Student: The target is an AsnC/Lrp ligand binding domain-containing transcription regulator from unclassified Acidobacteriota.

Target sequence: MVEAYIFVHIRPGWAKKIVRELAELEEVATVHGCWGRPDIIAFVKVADMKKLRELVLQRFHRVEGIESTDTHIVVEL

Starting antibody Fv: VH: EVQLVESGGGLVQPKGSLKLSCAASGFTFSEYNMNWVRQAPGKGLEWVARIFNNLYDYVTYYADSVKDRFTISRDDSQSMLYLQMNNLKTEDTAMYYCVRIKNGYWGQGTSVTVSS VL: DIQMTQSPASLSASVGETVTITCRASGNINNELAWFQQKQGKSPQLLVYNANNLADGVPSRFSGSGSGTQYSLKINSLQPEDFGSYYCQHSSETSVTFGGGTKLEIK

Predicted starting complex, target first:
Amino acid sequence: MVEAYIFVHIRPGWAKKIVRELAELEEVATVHGCWGRPDIIAFVKVADMKKLRELVLQRFHRVEGIESTDTHIVVEL
Amino acid sequence: EVQLVESGGGLVQPKGSLKLSCAASGFTFSEYNMNWVRQAPGKGLEWVARIFNNLYDYVTYYADSVKDRFTISRDDSQSMLYLQMNNLKTEDTAMYYCVRIKNGYWGQGTSVTVSS
Amino acid sequence: DIQMTQSPASLSASVGETVTITCRASGNINNELAWFQQKQGKSPQLLVYNANNLADGVPSRFSGSGSGTQYSLKINSLQPEDFGSYYCQHSSETSVTFGGGTKLEIK
Repeated sequence: MVEAYIFVHIRPGWAKKIVRELAELEEVATVHGCWGRPDIIAFVKVADMKKLRELVLQRFHRVEGIESTDTHIVVEL
Repeated sequence: EVQLVESGGGLVQPKGSLKLSCAASGFTFSEYNMNWVRQAPGKGLEWVARIFNNLYDYVTYYADSVKDRFTISRDDSQSMLYLQMNNLKTEDTAMYYCVRIKNGYWGQGTSVTVSS
Repeated sequence: DIQMTQSPASLSASVGETVTITCRASGNINNELAWFQQKQGKSPQLLVYNANNLADGVPSRFSGSGSGTQYSLKINSLQPEDFGSYYCQHSSETSVTFGGGTKLEIK
């Protein structure tokens, strides 16, 4: 199981719609809109790194209004 | 509109078997993990079983109370979820719900009564 | 597995009052918590997801809060339709866990 935080940058005025759409994705454990940067933080859980790449490229980047994402993989310390 | 419709409940004797079905519509069924949750009369909610979607090889998990007696399965081509219940006990008496935990969609439930 | 301890088990209140229901997890669940309402004879309905996100169509008098292991559902200015049972819920890979429930009754 790979866990990651995806920082999402969006078109102004689109936060509520995008949070709702991301919240529908099975791999998205939590998603919140934020004051500041990034606009949205999503916490995701996927089986492996290949699935993480697929989630970002095939699901997140296909959501209307998302301009860019930054992925931060959780490491055990 | 997401809809989940259970069927197959009824009255059954101890040690009997019953198979529950759930017809799903209004969403891409194959993309979601699916669950059965039950509620005994006057009691709280108890999770029964989960089946993952195809991307996770349909891996299954069961509550200890039903392990080795119940089998969860799915047919993605027909958007159907199933629960095969074997060696039924009186403590299995409950309303059984088909549940998509992602965003909290529940069916209306189907009633199972295990009694002599 | 994470266990969820919900309190109180029952609660009586009058229309117009504010009530708070709590849920404690046996370990950090990082806001992976939902609240459900179940009215008599009906299936549960989602109120709050991700600890503090209000589900579509849910009145703003409902709010969720908390972090880590401690979470709360607050209902401001109770209405007659708010009476029923409430459950918190957490999911892990291997299991789904519900709190024991809170029955909210009209005084």

Tutor: All structures and binding changes here are computational predictions, not experimental observations.

Student: Numbering sequentially along each chain, with H: for heavy and L: for light, the first candidate is H:p.Lys102Tyr. In CDR-H3, the lysine hydrogen-bonds to the backbone of target Ala23, Leu25 and Val28. Does binding go up, down or stay flat?

Tutor: Sharply down, in the prediction, with no reliable pose. Tyrosine probably cannot replace an ammonium group that donates bonds to backbone carbonyls. The starting design remains our reference, the best so far.

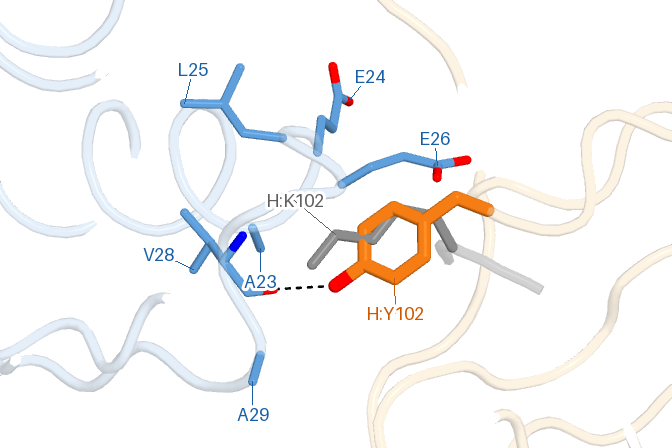
H:p.Lys102Tyr near target Ala23, Leu25 and Val28, with the old side chain gray, the new orange and the target blue. These views use one predicted model apiece and draw its polar contacts as dashes; the discussion ignores those that don't recur across predictions.

Student: H:p.Glu31His replaces a CDR-H1 salt bridge to target Arg59. Does it undermine the reference?

Tutor: No, it improves predicted binding and becomes the reference. Histidine rests against Arg59, and H:Asn54 gains a hydrogen bond to that arginine. Shedding negative charge near a glutamate-rich surface may help.

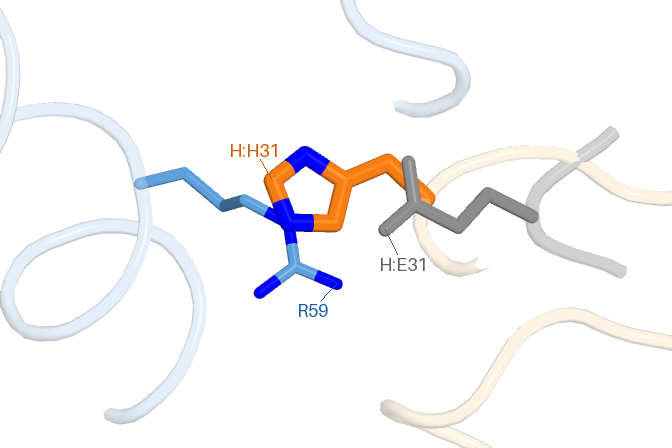
H:p.Glu31His beside target Arg59.

Student: In CDR-H2, H:Asn53 hydrogen-bonds to target Glu27, while H:Leu55 lies against target Glu27, Glu54, Leu55 and Arg59. Would you expect H:p.Asn53Ser/p.Leu55Val to destabilise the complex?

Tutor: Yes, severe destabilisation is predicted, and the binder's placement is uncertain. The shorter side chains may not reach their partners, though neither is isolated here.

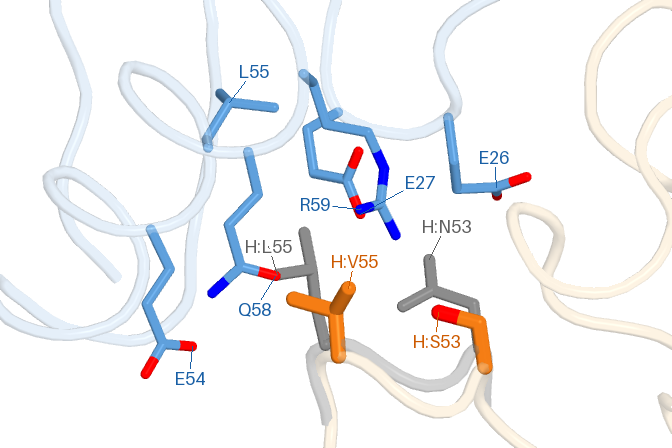
H:p.Asn53Ser/p.Leu55Val laid onto the reference pose, near target Glu27, Glu54, Leu55 and Arg59.

Student: H:p.Leu55Asn/p.Arg100Lys changes that leucine and the CDR-H3 arginine salt-bridged to target Glu24. Up, down or flat?

Tutor: About flat, by prediction, so the reference stays. The pose shifts: H:Asn55 hydrogen-bonds to target Glu27 and Lys51, while H:Lys100 finds no lasting partner. Gains and losses may cancel.

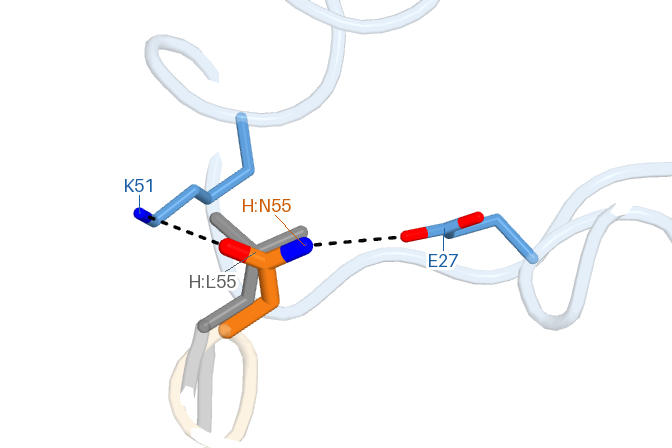
H:p.Leu55Asn near target Glu27 and Lys51, with the old binder laid onto the new pose.

Student: Does H:p.Arg100Tyr, replacing only that bridge to target Glu24, undermine the reference?

Tutor: Yes, predicted binding falls steeply. No dependable pose emerges to show whether lost charge or added bulk is responsible.

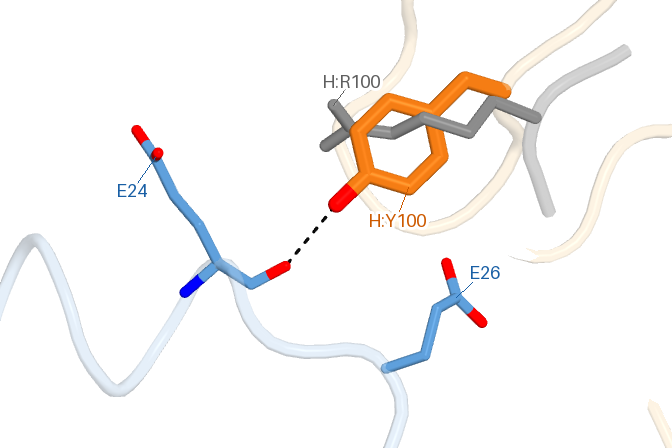
H:p.Arg100Tyr beside target Glu24 and Glu26.

Student: H:p.Asn54Gly/p.Asn103Pro replaces hydrogen-bond partners of target Arg59 and Glu24, in CDR-H2 and CDR-H3 respectively. Would it destabilise the complex?

Tutor: Yes, it likely does, and the pose is unresolved. Both amides disappear, and flexible glycine or rigid proline could also disturb the loops.

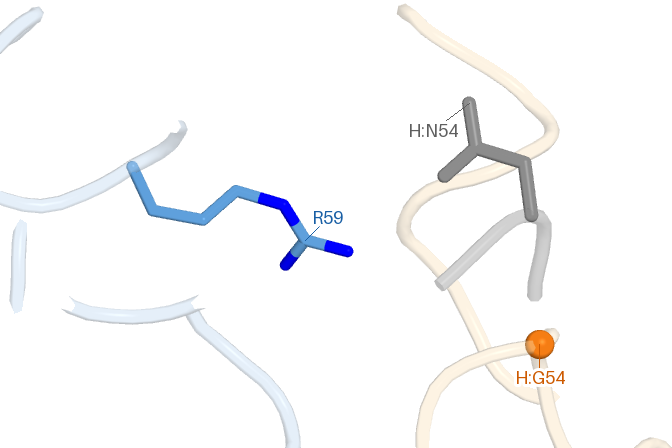
H:p.Asn54Gly beside target Arg59.

Student: H:p.Lys102Thr replaces the lysine holding the target backbone around Leu25. Which way does binding go?

Tutor: Far down, the model predicts, without settling on a pose. Threonine is probably too short to reach those carbonyls, and it lacks the charge.

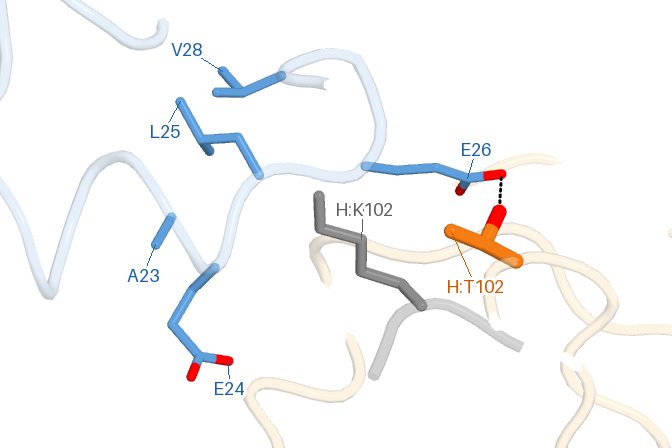
H:p.Lys102Thr near target Ala23, Leu25 and Val28.

Student: H:Tyr56 in CDR-H2 touches target Glu27, Ala47 and Lys51, and hydrogen-bonds to the Ala47 backbone. Does H:p.Tyr56Asp undermine the reference?

Tutor: Yes, computed binding weakens. H:Asp57 gains a salt bridge to target Lys51, but the ring's packing is gone and the new aspartate sits near target Glu27, which probably repels it.

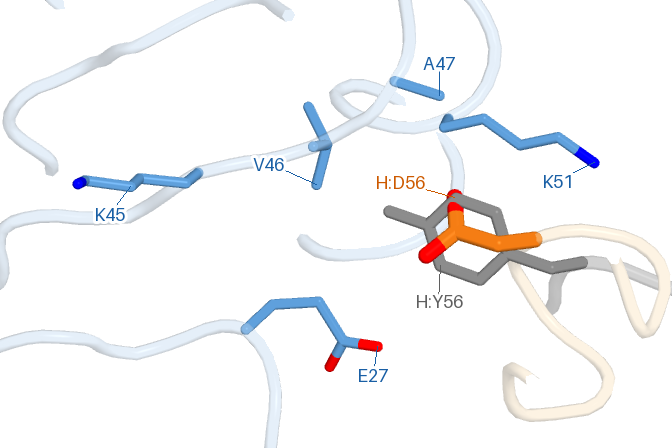
H:p.Tyr56Asp near target Glu27, Ala47 and Lys51.

Student: H:Tyr32 in CDR-H1 leans on target Glu24 and bonds to its backbone. Would H:p.Tyr32Glu/p.Leu55Asp, which also replaces the leucine against target Glu27 and Glu54, destabilise the complex?

Tutor: Yes, a large loss is expected. No trustworthy pose results, but repulsion between the added acids and the target's glutamates is plausible.

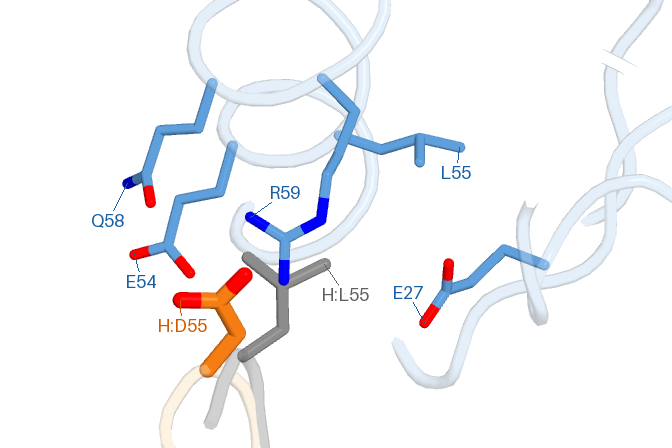
H:p.Leu55Asp laid onto the reference pose, near target Glu27, Glu54 and Arg59.

Student: H:p.Tyr32Asn/p.Leu55Glu alters those same contacts. Up, down or flat?

Tutor: Predicted binding is far down, with no clear placement. Asparagine offers less packing surface than tyrosine, and glutamate would probably face acidic neighbours.

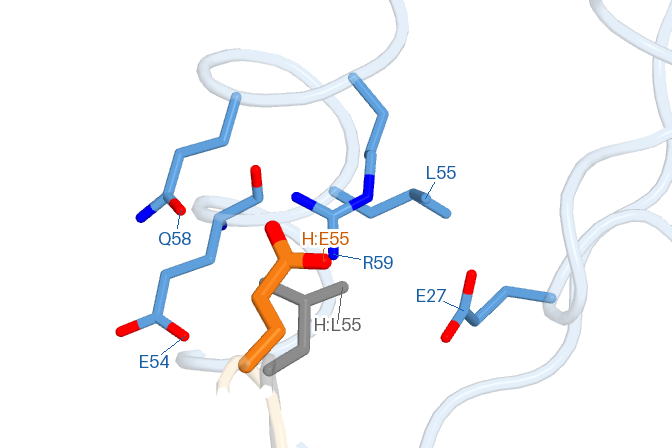
H:p.Leu55Glu laid onto the reference pose, near target Glu27, Glu54 and Arg59.

Student: H:p.Tyr56Ile/p.Arg100Leu replaces the ring on target Ala47 and the bridge to target Glu24. Does it undermine the reference?

Tutor: Yes, modelled binding declines. H:Ile56 touches target Met1 and Val46 instead, H:Leu100 only grazes target Glu26, and H:Asn54 loses its bond to target Arg59. Either substitution could be responsible.

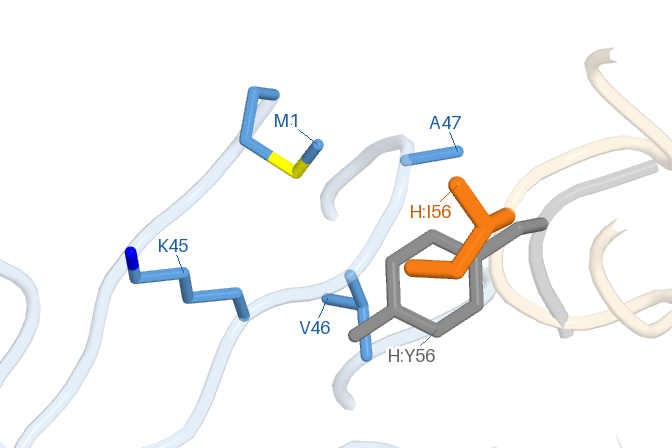
H:p.Tyr56Ile near target Met1, Val46 and Ala47, with the old binder laid onto the new pose.

Student: Would H:p.Leu55Thr alone, changing the contact with target Glu27, Glu54, Leu55 and Arg59, destabilise the complex?

Tutor: Yes, likely by a wide margin, and the model cannot place the binder reliably. Short, beta-branched threonine may lack leucine's reach across this patch.

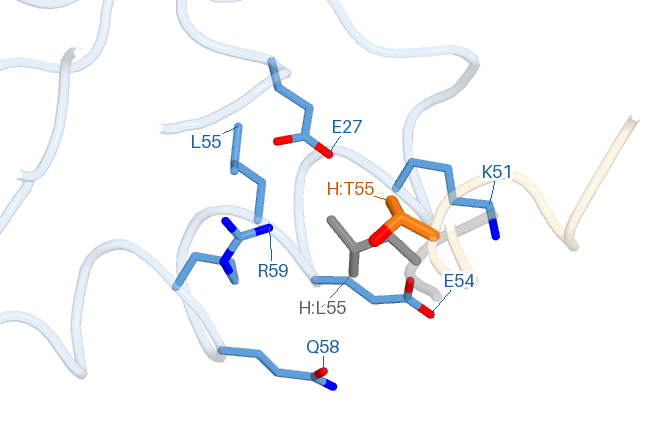
H:p.Leu55Thr near target Glu27, Glu54, Leu55 and Arg59.

Student: H:p.Asn33Tyr/p.Lys102Asn changes a CDR-H1 asparagine bonded to target Glu26, plus the backbone-binding lysine. Up, down or flat?

Tutor: Down, in the prediction. H:Tyr33 adds a hydrogen bond to target Glu27 and H:Asn102 bonds to target Glu26. These apparently cannot repay the loss of the lysine's backbone bonds and the H:Arg100 salt bridge.

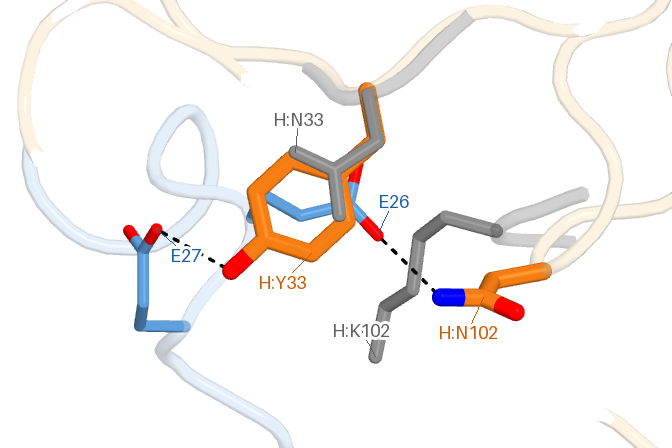
H:p.Asn33Tyr/p.Lys102Asn near target Glu26 and Glu27, with the old binder laid onto the new pose.

Student: Does H:p.Asn53Tyr, replacing the amide bonded to target Glu27, undermine the reference?

Tutor: Yes, predicted binding is far weaker. The pose is uncertain, but the ring may be too large for this spot.

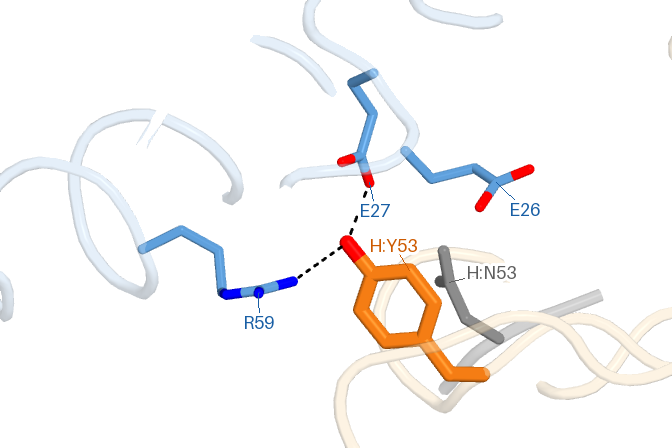
H:p.Asn53Tyr near target Glu26, Glu27 and Arg59.

Student: H:p.Leu55Glu/p.Lys102Asn replaces the leucine against target Glu54 and the lysine holding the target backbone. Would it destabilise the complex?

Tutor: Yes, strong destabilisation is expected, with no convincing pose. Adding an acid while removing a base probably suits this acidic surface poorly.

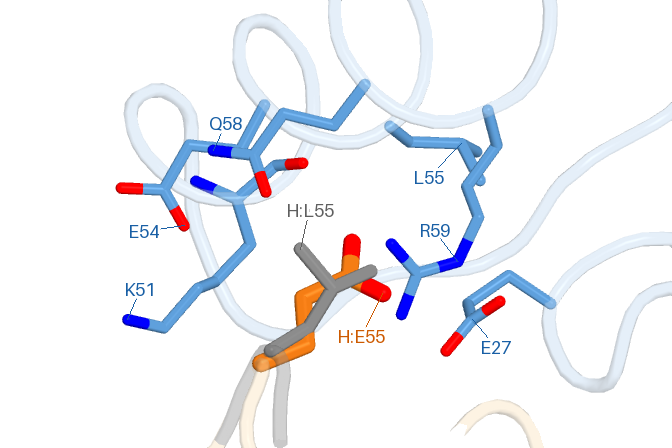
H:p.Leu55Glu laid onto the reference pose, near target Glu27, Lys51 and Glu54.

Student: H:p.Tyr32Val/p.Arg100Tyr replaces both the ring and the salt bridge on target Glu24. Up, down or flat?

Tutor: Up, by prediction, making this candidate the reference. H:Tyr100 lies against target Glu24 and Glu26 and hydrogen-bonds to their backbones, while H:Val32 only brushes them. Since H:Tyr100 fared badly alone, the smaller valine may make room for its ring.

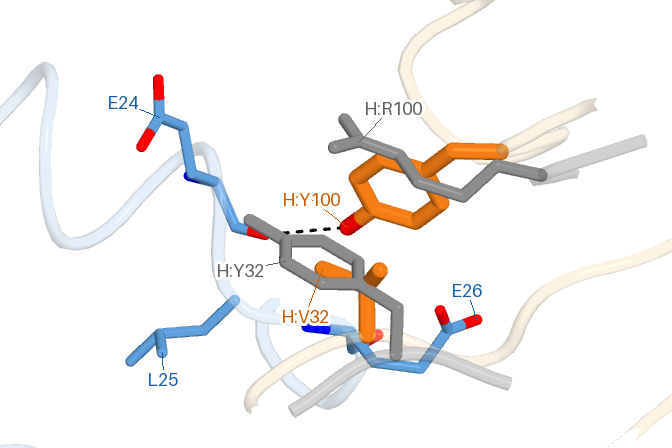
H:p.Tyr32Val/p.Arg100Tyr near target Glu24, Leu25 and Glu26.

Student: H:p.His31Tyr/p.Tyr100Leu replaces the histidine touching target Leu25 and Arg59, and that new tyrosine on target Glu24 and Glu26. Does it undermine the reference?

Tutor: No, it builds on it with a large predicted gain and becomes the reference. H:Tyr31 hydrogen-bonds to target Glu21, spreads over target Glu21, Glu24, Leu25 and Arg59, and pairs backbones with target Glu26. H:Thr28 and H:Asn53 gain bonds to target Glu24 and Arg59 respectively, while H:Leu100 scarcely reaches Glu26. The contacts suggest broader CDR-H1 packing helps, but neither substitution is tested alone.

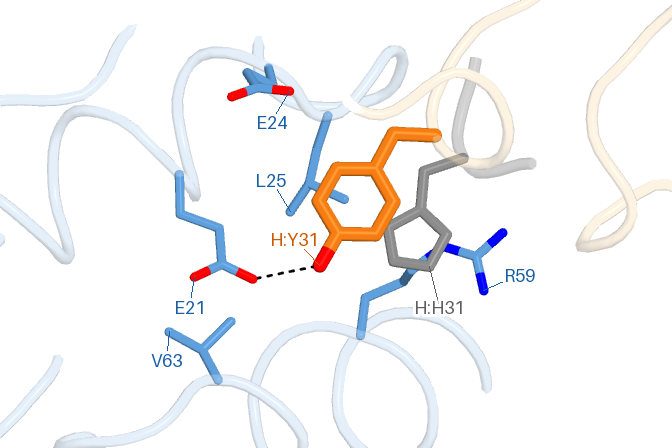
H:p.His31Tyr near target Glu21, Glu24, Leu25 and Arg59.

Student: Which design is best overall?

Tutor: That last candidate, predicted to bind far better than the start. It carries H:p.Glu31Tyr/p.Tyr32Val/p.Arg100Leu.

Final sequence: VH: EVQLVESGGGLVQPKGSLKLSCAASGFTFSYVNMNWVRQAPGKGLEWVARIFNNLYDYVTYYADSVKDRFTISRDDSQSMLYLQMNNLKTEDTAMYYCVLIKNGYWGQGTSVTVSS VL: DIQMTQSPASLSASVGETVTITCRASGNINNELAWFQQKQGKSPQLLVYNANNLADGVPSRFSGSGSGTQYSLKINSLQPEDFGSYYCQHSSETSVTFGGGTKLEIK

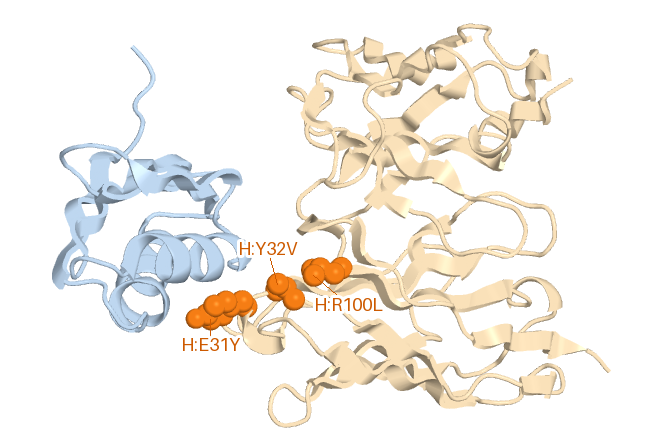
The whole final complex, with the target pale blue, the binder pale orange and side chains differing from the start as orange spheres.

Student: What does this target want from a binder?

Tutor: The predictions favor packing and hydrogen bonding along the acidic target stretch from Glu21 to Val28. That means tyrosine at H:31, lysine at H:102 to reach the backbone, and compact polar residues at H:28, H:33, H:53 and H:54. Alongside, they favor leucine at H:55 against the target helix bearing Glu54, and tyrosine at H:56 over target Ala47. L:Glu32 adds a salt bridge to target Lys45, though its importance is untested.

H:100 need not be charged, and seems best chosen together with H:31 and H:32. Asparagine at H:55 appears tolerable in a shifted pose with H:Lys100. The predictions argue against replacing H:Lys102, a bulky ring at H:53, threonine at H:55, tyrosines at both H:32 and H:100, and new acids facing the target's glutamates.